# A helical minibinder against a DUF2730 protein

A tyrosine marks this site on the DUF2730 domain-containing protein from Pseudomonadota. Its ring lies on a long helical surface where leucines, isoleucines and a methionine are bordered by charged side chains. The starting binder has 80 residues and lays its second helix along that surface.

Target sequence: MTPAEISQYLGLALAIIALLGHAKGYFSSGEKTLTTQVNQFKTDMTPRVEKAETKLIEYDRRIQALEGDFKHLPSKDDIHGLMLSVEVIRGELGKMSETHDGVKRAVSRIEGYLLDERPKP

Starting binder: SEEEAELDRAFLDARNAGLRELRRTIARMYAEDAANGGAPPGEREERVIDLLLDYVEKNLALIRRRNAGRRAIRRRERRS

Here is the predicted structure of the unmutated complex.
Amino acid sequence: MTPAEISQYLGLALAIIALLGHAKGYFSSGEKTLTTQVNQFKTDMTPRVEKAETKLIEYDRRIQALEGDFKHLPSKDDIHGLMLSVEVIRGELGKMSETHDGVKRAVSRIEGYLLDERPKP
Amino acid sequence: SEEEAELDRAFLDARNAGLRELRRTIARMYAEDAANGGAPPGEREERVIDLLLDYVEKNLALIRRRNAGRRAIRRRERRS
Repeated sequence: MTPAEISQYLGLALAIIALLGHAKGYFSSGEKTLTTQVNQFKTDMTPRVEKAETKLIEYDRRIQALEGDFKHLPSKDDIHGLMLSVEVIRGELGKMSETHDGVKRAVSRIEGYLLDERPKP
Repeated sequence: SEEEAELDRAFLDARNAGLRELRRTIARMYAEDAANGGAPPGEREERVIDLLLDYVEKNLALIRRRNAGRRAIRRRERRS
């Protein structure tokens, strides 16, 4: 392991510790601090996830409307050029959808990890 | 026809101006993101998608306008 790799891992560990300390300071109120932190995180992230889902649906509808309009154009060259532009947009939409799914998975994983670490009877 | 050629030239000029403005807007967006420490995950993609869709919709409108102009010119030329 190189000195650079050791420094990178140490920096990551310190960032994680600082983040956890910051979150603890925000919700330091007894034994239910983790549950409160998870609920606050869910409350903060839910509207962002819902906004992204709404935007994905809106973009899909705009693309469908454009494709419908393209079919009424008399020139194959006009249709072809516009359809290439739509293919670029579909690529960007796929990136947005993948980012959104990744965030949803991360939220679910964090929630499960924090709640599963509570003591069991 | 000479009138149709002028119409087609006006269409190409408008389309190319739109493309130049799209490139400038995207470049400005990335410069602003860099100055502000980056964009949150997913927001850059959203802004790019909005800009691309707006450009395609505008381009479609330009094509429709040119095609309507061509029809009007050809109708007048048939009557003369």

All structures and all gains or losses in binding are computed predictions, unconfirmed by measurement. Each variant is built on the running best, initially the starting binder, and compared with it. Edits always refer to binder residues.

## The polar edge beside Y59 and R62

The first variant combines D50→L, D54→R and R64→A. Binder D50 hydrogen-bonds to target Y59, both aspartates pair with target R62, and binder R64 pairs with target D69. The variant comes out behind in the prediction. The new leucine still touches the tyrosine, but the other two replacements find no steady partner. The lost salt bridges are a likely cost, though their shares cannot be separated.

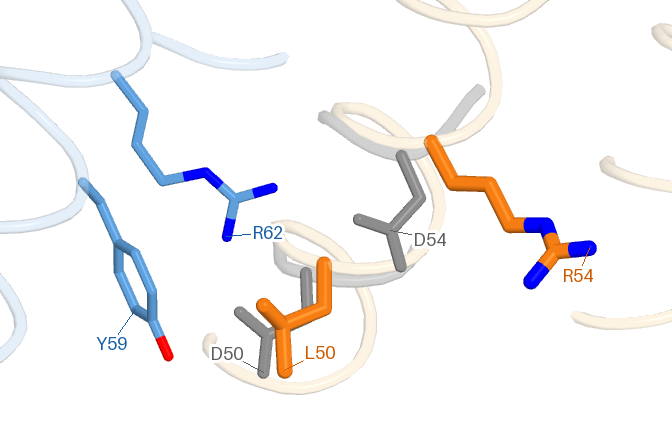
D50→L and D54→R beside target Y59 and R62, with old side chains in gray, new ones in orange and target residues in blue. Throughout, dashed lines are the polar contacts of just the one model drawn; the text goes by what most predictions agree on, which may be fewer bonds.

## Along the binding helix

L52→F and L60→I alter a leucine resting on target I89 and another lying against target D69, F70 and L73. Together they are predicted to weaken binding greatly, and the binder has no reliable placement. Both replacements are hydrophobic, so shape may be the problem: phenylalanine is bulkier, and isoleucine branches close to the backbone.

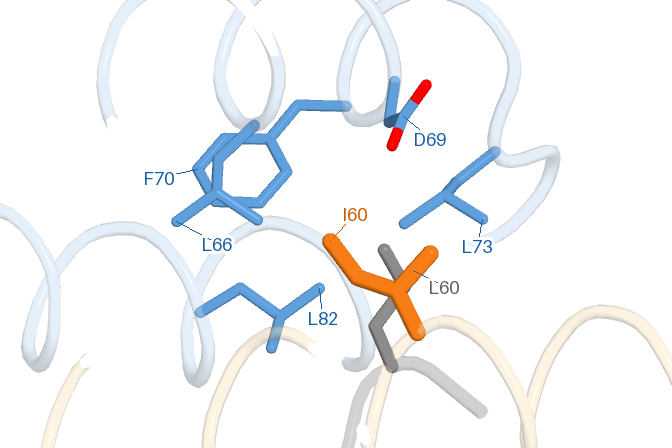
L60→I among target L66, D69, F70, L73 and L82.

The next variant carries E45→T, E46→Q and R66→A. Both glutamates touch target M96, the second also meets target Y59 and pairs with K55, and binder R66 pairs with target D78. It underperforms badly in silico, leaving the docking uncertain. Losing salt bridges at both ends of the interface could explain this, as could threonine's poor fit to a helix.

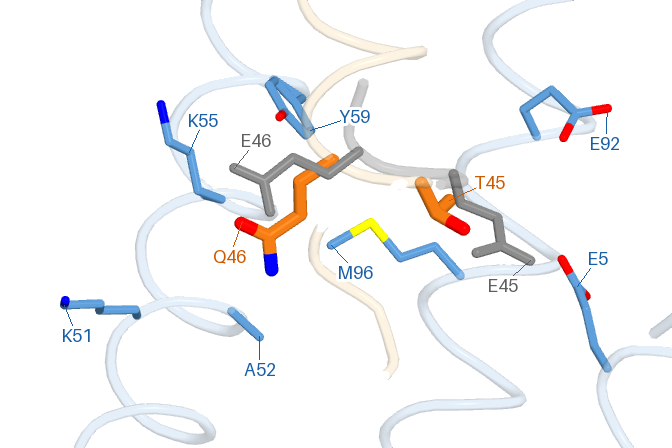
E46→Q and E45→T near target K55, Y59, E92 and M96.

I49→V and L53→D change the middle of the binding face. Binder I49 contacts target Y59, E92, L93 and M96, while binder L53 contacts target Y59, R62 and I89. The pair is predicted to be very harmful, and no trustworthy complex emerges. Valine probably leaves space unfilled, while aspartate brings a charge into a largely hydrophobic patch.

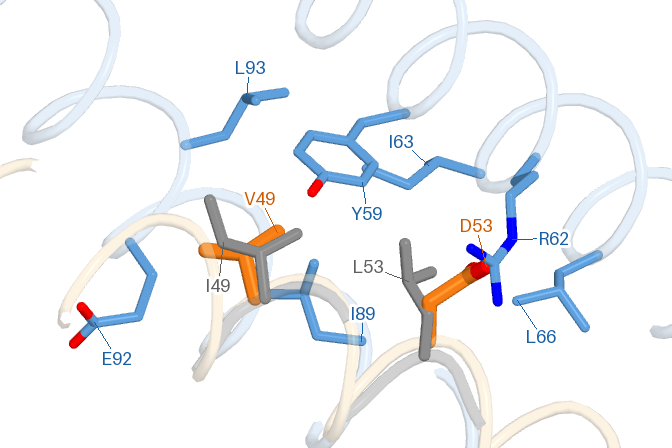
I49→V and L53→D, overlaid on the earlier design's pose, near target Y59, R62, I89 and L93.

## The charged borders

D50→Y replaces the aspartate that engages target Y59 and R62, and N67→E replaces an asparagine that grazes target L73, P74 and D78. This variant is predicted to weaken binding. The new tyrosine makes no lasting contact, and binder D54 also loses its bridge to target R62. The glutamate reaches target P74 but sits near D78, where like charges may repel.

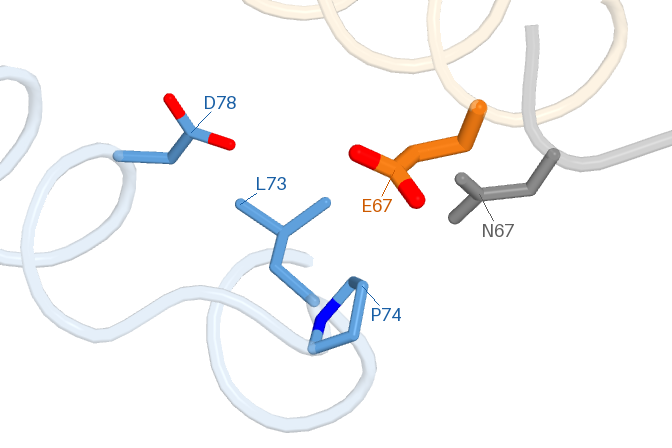
N67→E next to target L73, P74 and D78.

E45→R and E57→R reverse two charges. Binder E45 touches target M96, and binder E57 pairs with target R62 while leaning on L66. The result falls far behind in the prediction, without a dependable binding arrangement. An arginine at 57 would face the target's own arginine, a plausible cause, although neither edit is tested alone.

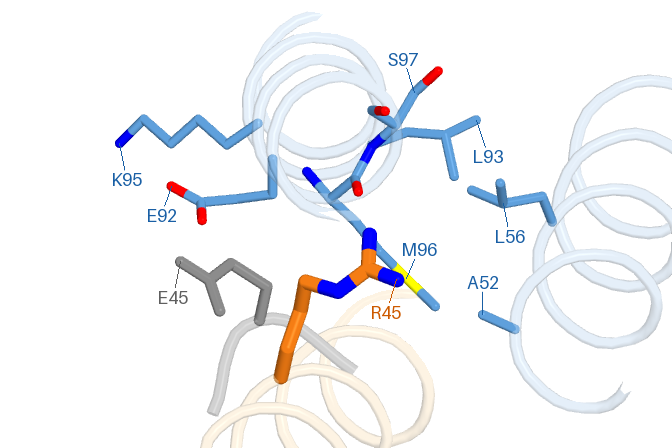
E45→R, overlaid on the earlier design's pose, near target E92, K95 and M96.

With L52→T and D54→L, the edits fall on the leucine against target I89 and an aspartate paired with target R62. The combination strongly underperforms in silico, and its position on the target is unresolved. Threonine may be too short to cover the isoleucine, and leucine cannot form a salt bridge.

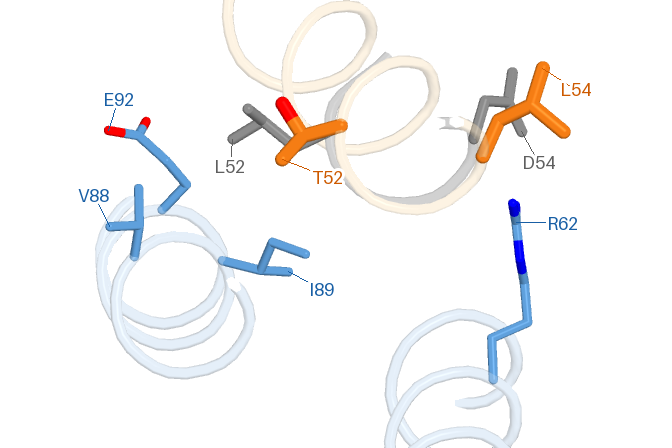
L52→T and D54→L, overlaid on the earlier design's pose, beside target R62, V88, I89 and E92.

## From I89 to the D78 end

L53→M and R66→Y change the leucine between target Y59, R62 and I89, and the arginine paired with target D78. Predicted binding weakens sharply. Methionine keeps target R62 and I89 and reaches target I63, but leaves Y59, while the new tyrosine has no steady partner. Binder D50 also switches from target R62 to K55. A looser hold on the target's tyrosine and the missing D78 bridge may both contribute.

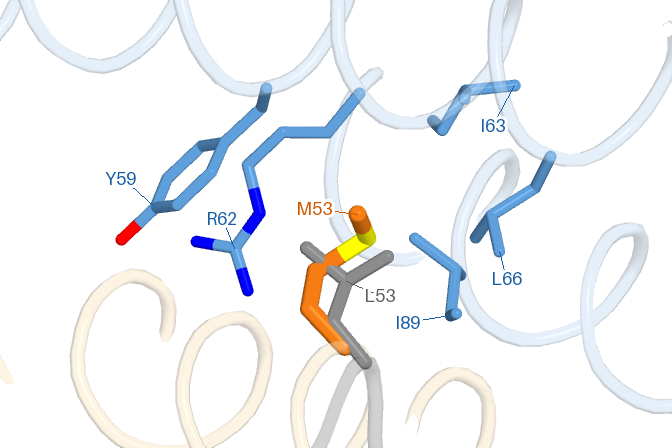
L53→M among target Y59, R62, I63, L66 and I89.

E45→K, L53→I and R66→K revisit the binder's contacts with target M96, the Y59 patch and D78, respectively. The variant comes out behind in the prediction. Yet all three replacements keep their partners, and binder K45 adds a bridge to target E92. Elsewhere, binder E46 slips off target Y59 and binder V48 off target E92, while small contacts form near target L73 and P74. These changes do not clearly explain the result.

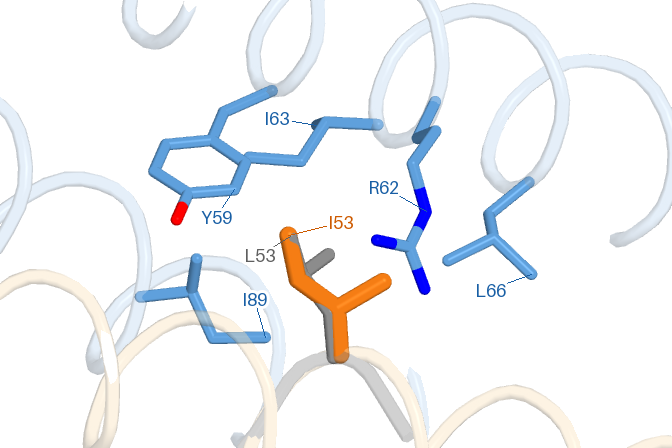
L53→I beside target Y59, R62, I63, L66 and I89.

L60→I returns, now with I63→R. The leucine meets target D69, F70 and L73, and the isoleucine meets target D78 and L82. This pairing is predicted to be severely harmful, with no credible docked structure. Both variants containing isoleucine at 60 fare this way, suggesting a need for leucine's shape, but each has a second edit that could be responsible.

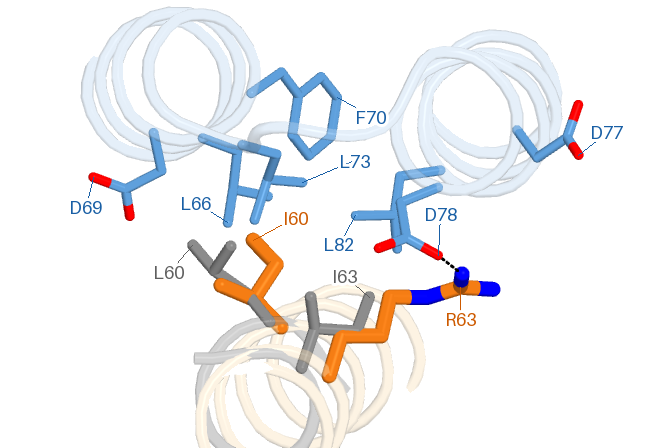
L60→I and I63→R near target D69, F70, L73, D78 and L82.

Another variant joins E46→K, L52→F and E57→N, at residues that respectively pair with target K55, touch target I89 and pair with target R62. It trails by a wide margin in the prediction, and its contacts cannot be read reliably. Lysine would confront a positive charge and asparagine gives up a negative one, so the phenylalanine cannot be singled out.

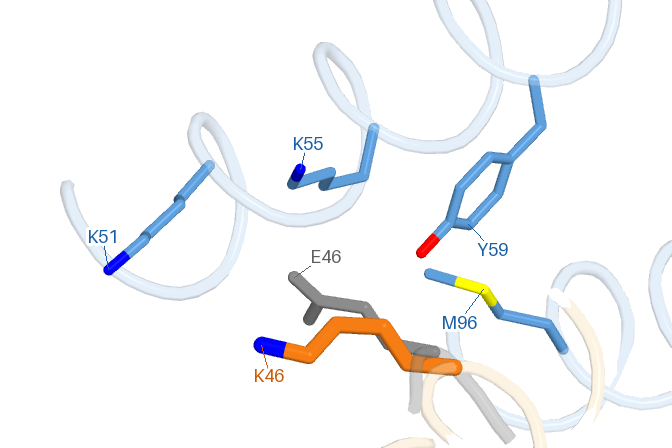
E46→K near target K51, K55, Y59 and M96.

D54→Y and I63→S replace a partner of target R62 and the side chain against target D78 and L82. They are predicted to weaken binding substantially, and the binder again fails to settle convincingly. The likely costs are a lost charge pair and a serine too small to cover the target's leucine.

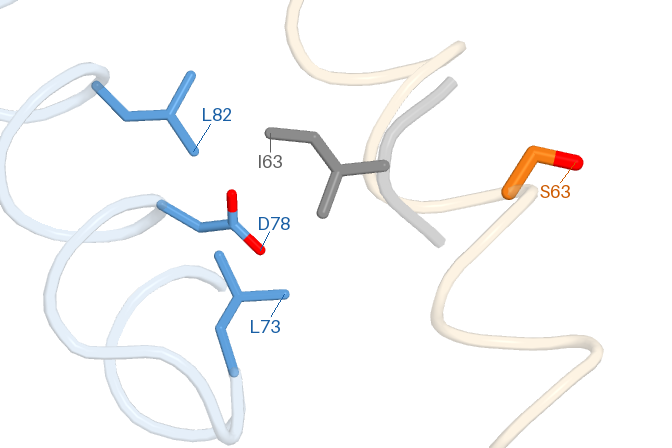
I63→S, overlaid on the earlier design's pose, near target L73, D78 and L82.

## The end facing M96

G42→F and E46→L act near the start of the binding helix. The glycine only brushes target T99, while the glutamate touches target K55, Y59 and M96 and forms a salt bridge with the lysine. The variant outperforms the starting binder in silico, and both edits enter the running best. Phenylalanine reaches target R48, V49, A52, M96, T99, H100 and V103. Leucine gives up the bridge but adds target A52 and keeps the backbone hydrogen bond to Y59. Together they probably bury hydrophobic surface that was poorly covered.

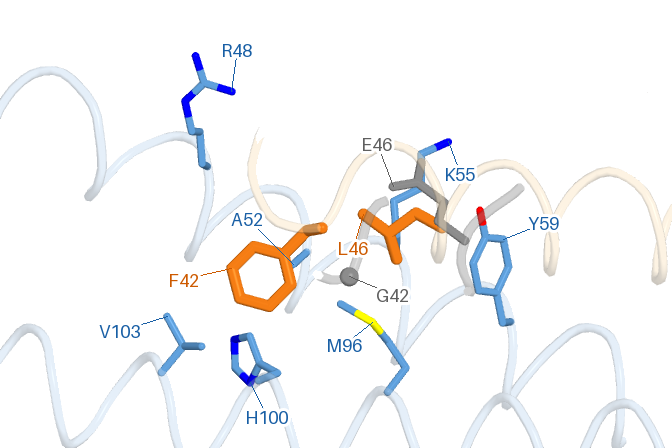
E46→L and G42→F among target R48, A52, K55, Y59, M96, H100 and V103.

F42→V, N59→S and N67→R change that broadly contacting ring, an asparagine on target L82, and the asparagine near target P74. The set is predicted to be harmful. Valine only skims target L10, A52 and M96, whereas serine retains L82 and arginine touches P74. Binder D54 also loses its bridge to target R62. Since both glycine and valine make little contact at 42, lost bulk is a reasonable explanation.

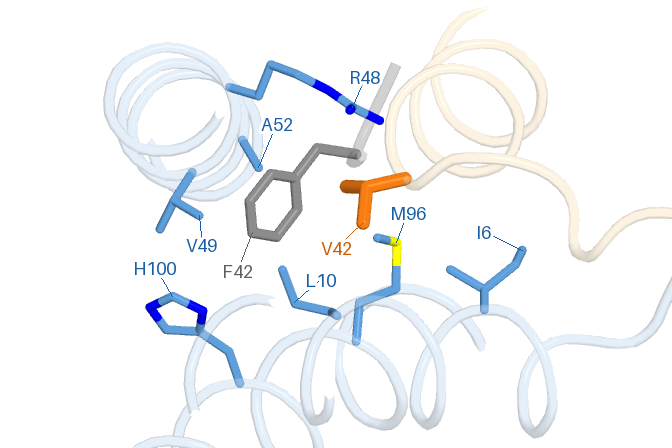
F42→V near target L10, R48, A52, M96 and H100.

## The flanks of Y59 and I89

E2→P and L19→S, at first-helix positions with no steady target contact, accompany D50→G. In the running best, this aspartate touches target Y59 and pairs with R62, but also lies near the negative E58. The variant comes out ahead in the prediction, and all three edits are carried forward. Glycine makes only faint contact, while binder E43 gains a bridge to target R48 and binder L46 reaches target L56. Removing the aspartate may ease repulsion without adding the bulk of the leucine or tyrosine tried earlier. The first-helix edits could also matter.

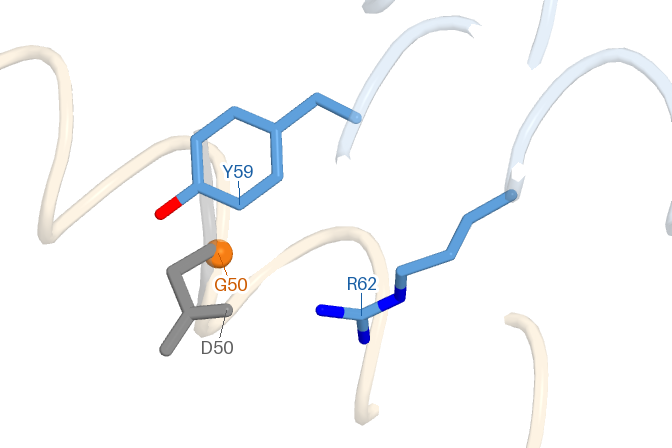
D50→G beside target Y59 and R62.

E6→A changes another residue away from the target, and L52→K changes the leucine on target I89. The pair is predicted to strengthen binding and joins the running best. Lysine keeps the I89 contact and adds a salt bridge to target E92, while binder F42 gains target Y9. Lysine's slender hydrocarbon stem and charged tip may suit this border in a way that phenylalanine and threonine cannot, though the alanine's share is unknown.

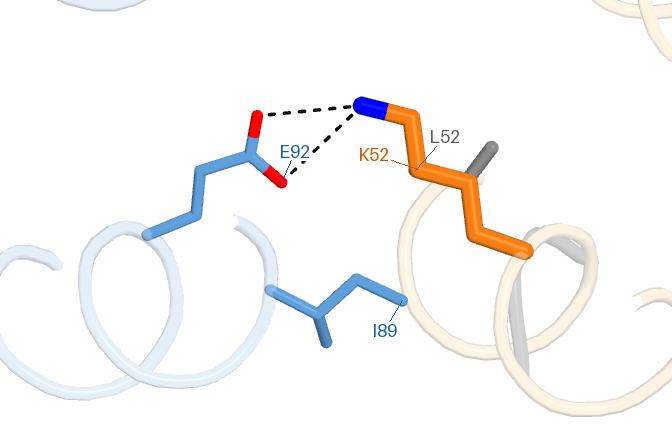
L52→K beside target I89 and E92.

L46→E and K52→L restore two starting residues, alongside R65→L at a position without steady contact. Binder L46 touches target A52, L56, Y59 and M96, and binder K52 engages target I89 and E92. The variant comes out far behind in the prediction. The glutamate loses target A52 and L56 without recovering its bridge to K55, the E92 bridge disappears, and binder F42 leaves target Y9 and M96. This suggests that the hydrophobic residues at 42 and 46 support each other.

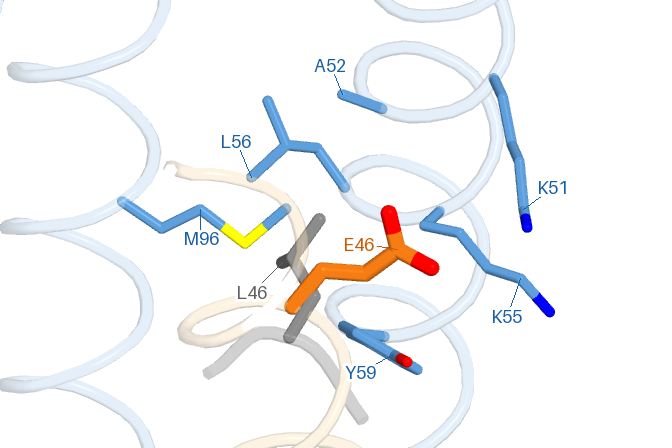
L46→E among target A52, K55, L56, Y59 and M96.

## The first helix and the margin near Y59

N16→D and L22→H both lie in the binder's first helix, where neither original residue steadily touches the target. They are predicted to be harmless but bring no gain, and are not kept. The replacements also stay clear of the target, which probably explains the tie.

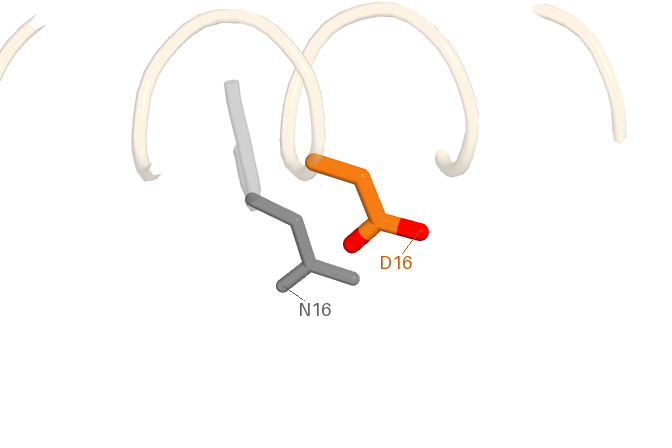
N16→D, with no target residue close enough to be drawn.

L22→H appears again with R47→Q and G69→K. Of the original residues, only the arginine approaches the target, glancing off Y59. The variant performs about equally in silico, so the running best stands. Glutamine makes the same marginal contact and the others remain unengaged. Binder L60 loses target L73, with no evident cost.

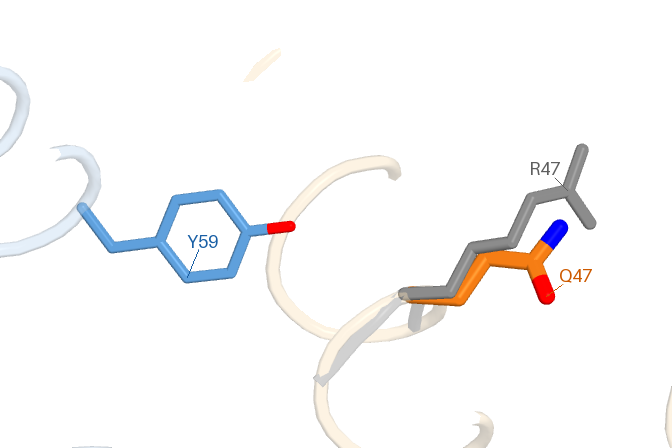
R47→Q beside target Y59.

## What the target wants

The best design overall carries E2→P, E6→A, L19→S, G42→F, E46→L, D50→G and L52→K. It comes out far ahead of the starting binder in the prediction, with a confidently modelled interface.

Final binder: SPEEAALDRAFLDARNAGSRELRRTIARMYAEDAANGGAPPFERELRVIGLKLDYVEKNLALIRRRNAGRRAIRRRERRS

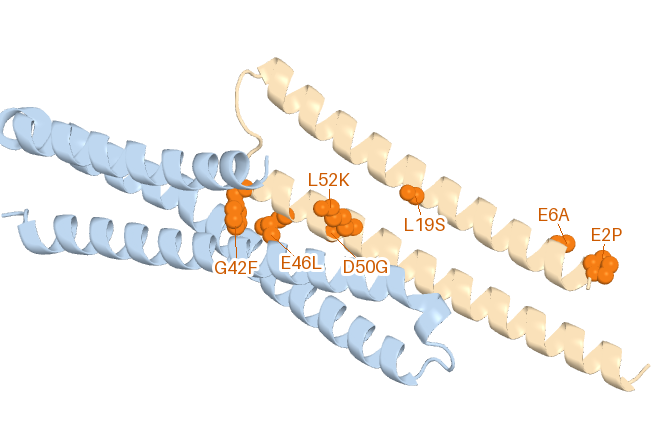
The whole final complex, with the target in pale blue, the binder in pale orange and side chains that differ from the start as orange spheres.

The predictions favor a continuous hydrophobic stripe along the binder's second helix. It begins with a large aromatic at 42 and leucine at 46, covering the region around target M96. Binder I49 and L53 continue it across target Y59, L93 and I89, and binder V56, L60 and I63 extend it past target L66, F70 and L82 toward D78.

Along the edges, they favor complementary charges: binder E43 for target R48, D54 and E57 for target R62, K52 for target E92, R64 for target D69, and R66 for target D78. Position 50 can give up its salt bridge and does best in the design with glycine.

The changes to avoid are small or charged residues within the stripe, bulky ones at 50, and like charges facing target R62 or D78. Even conservative replacements of binder L53 and L60 appear only in variants predicted to bind less well. Because every variant combines edits, these preferences are better supported as a pattern than at any single position.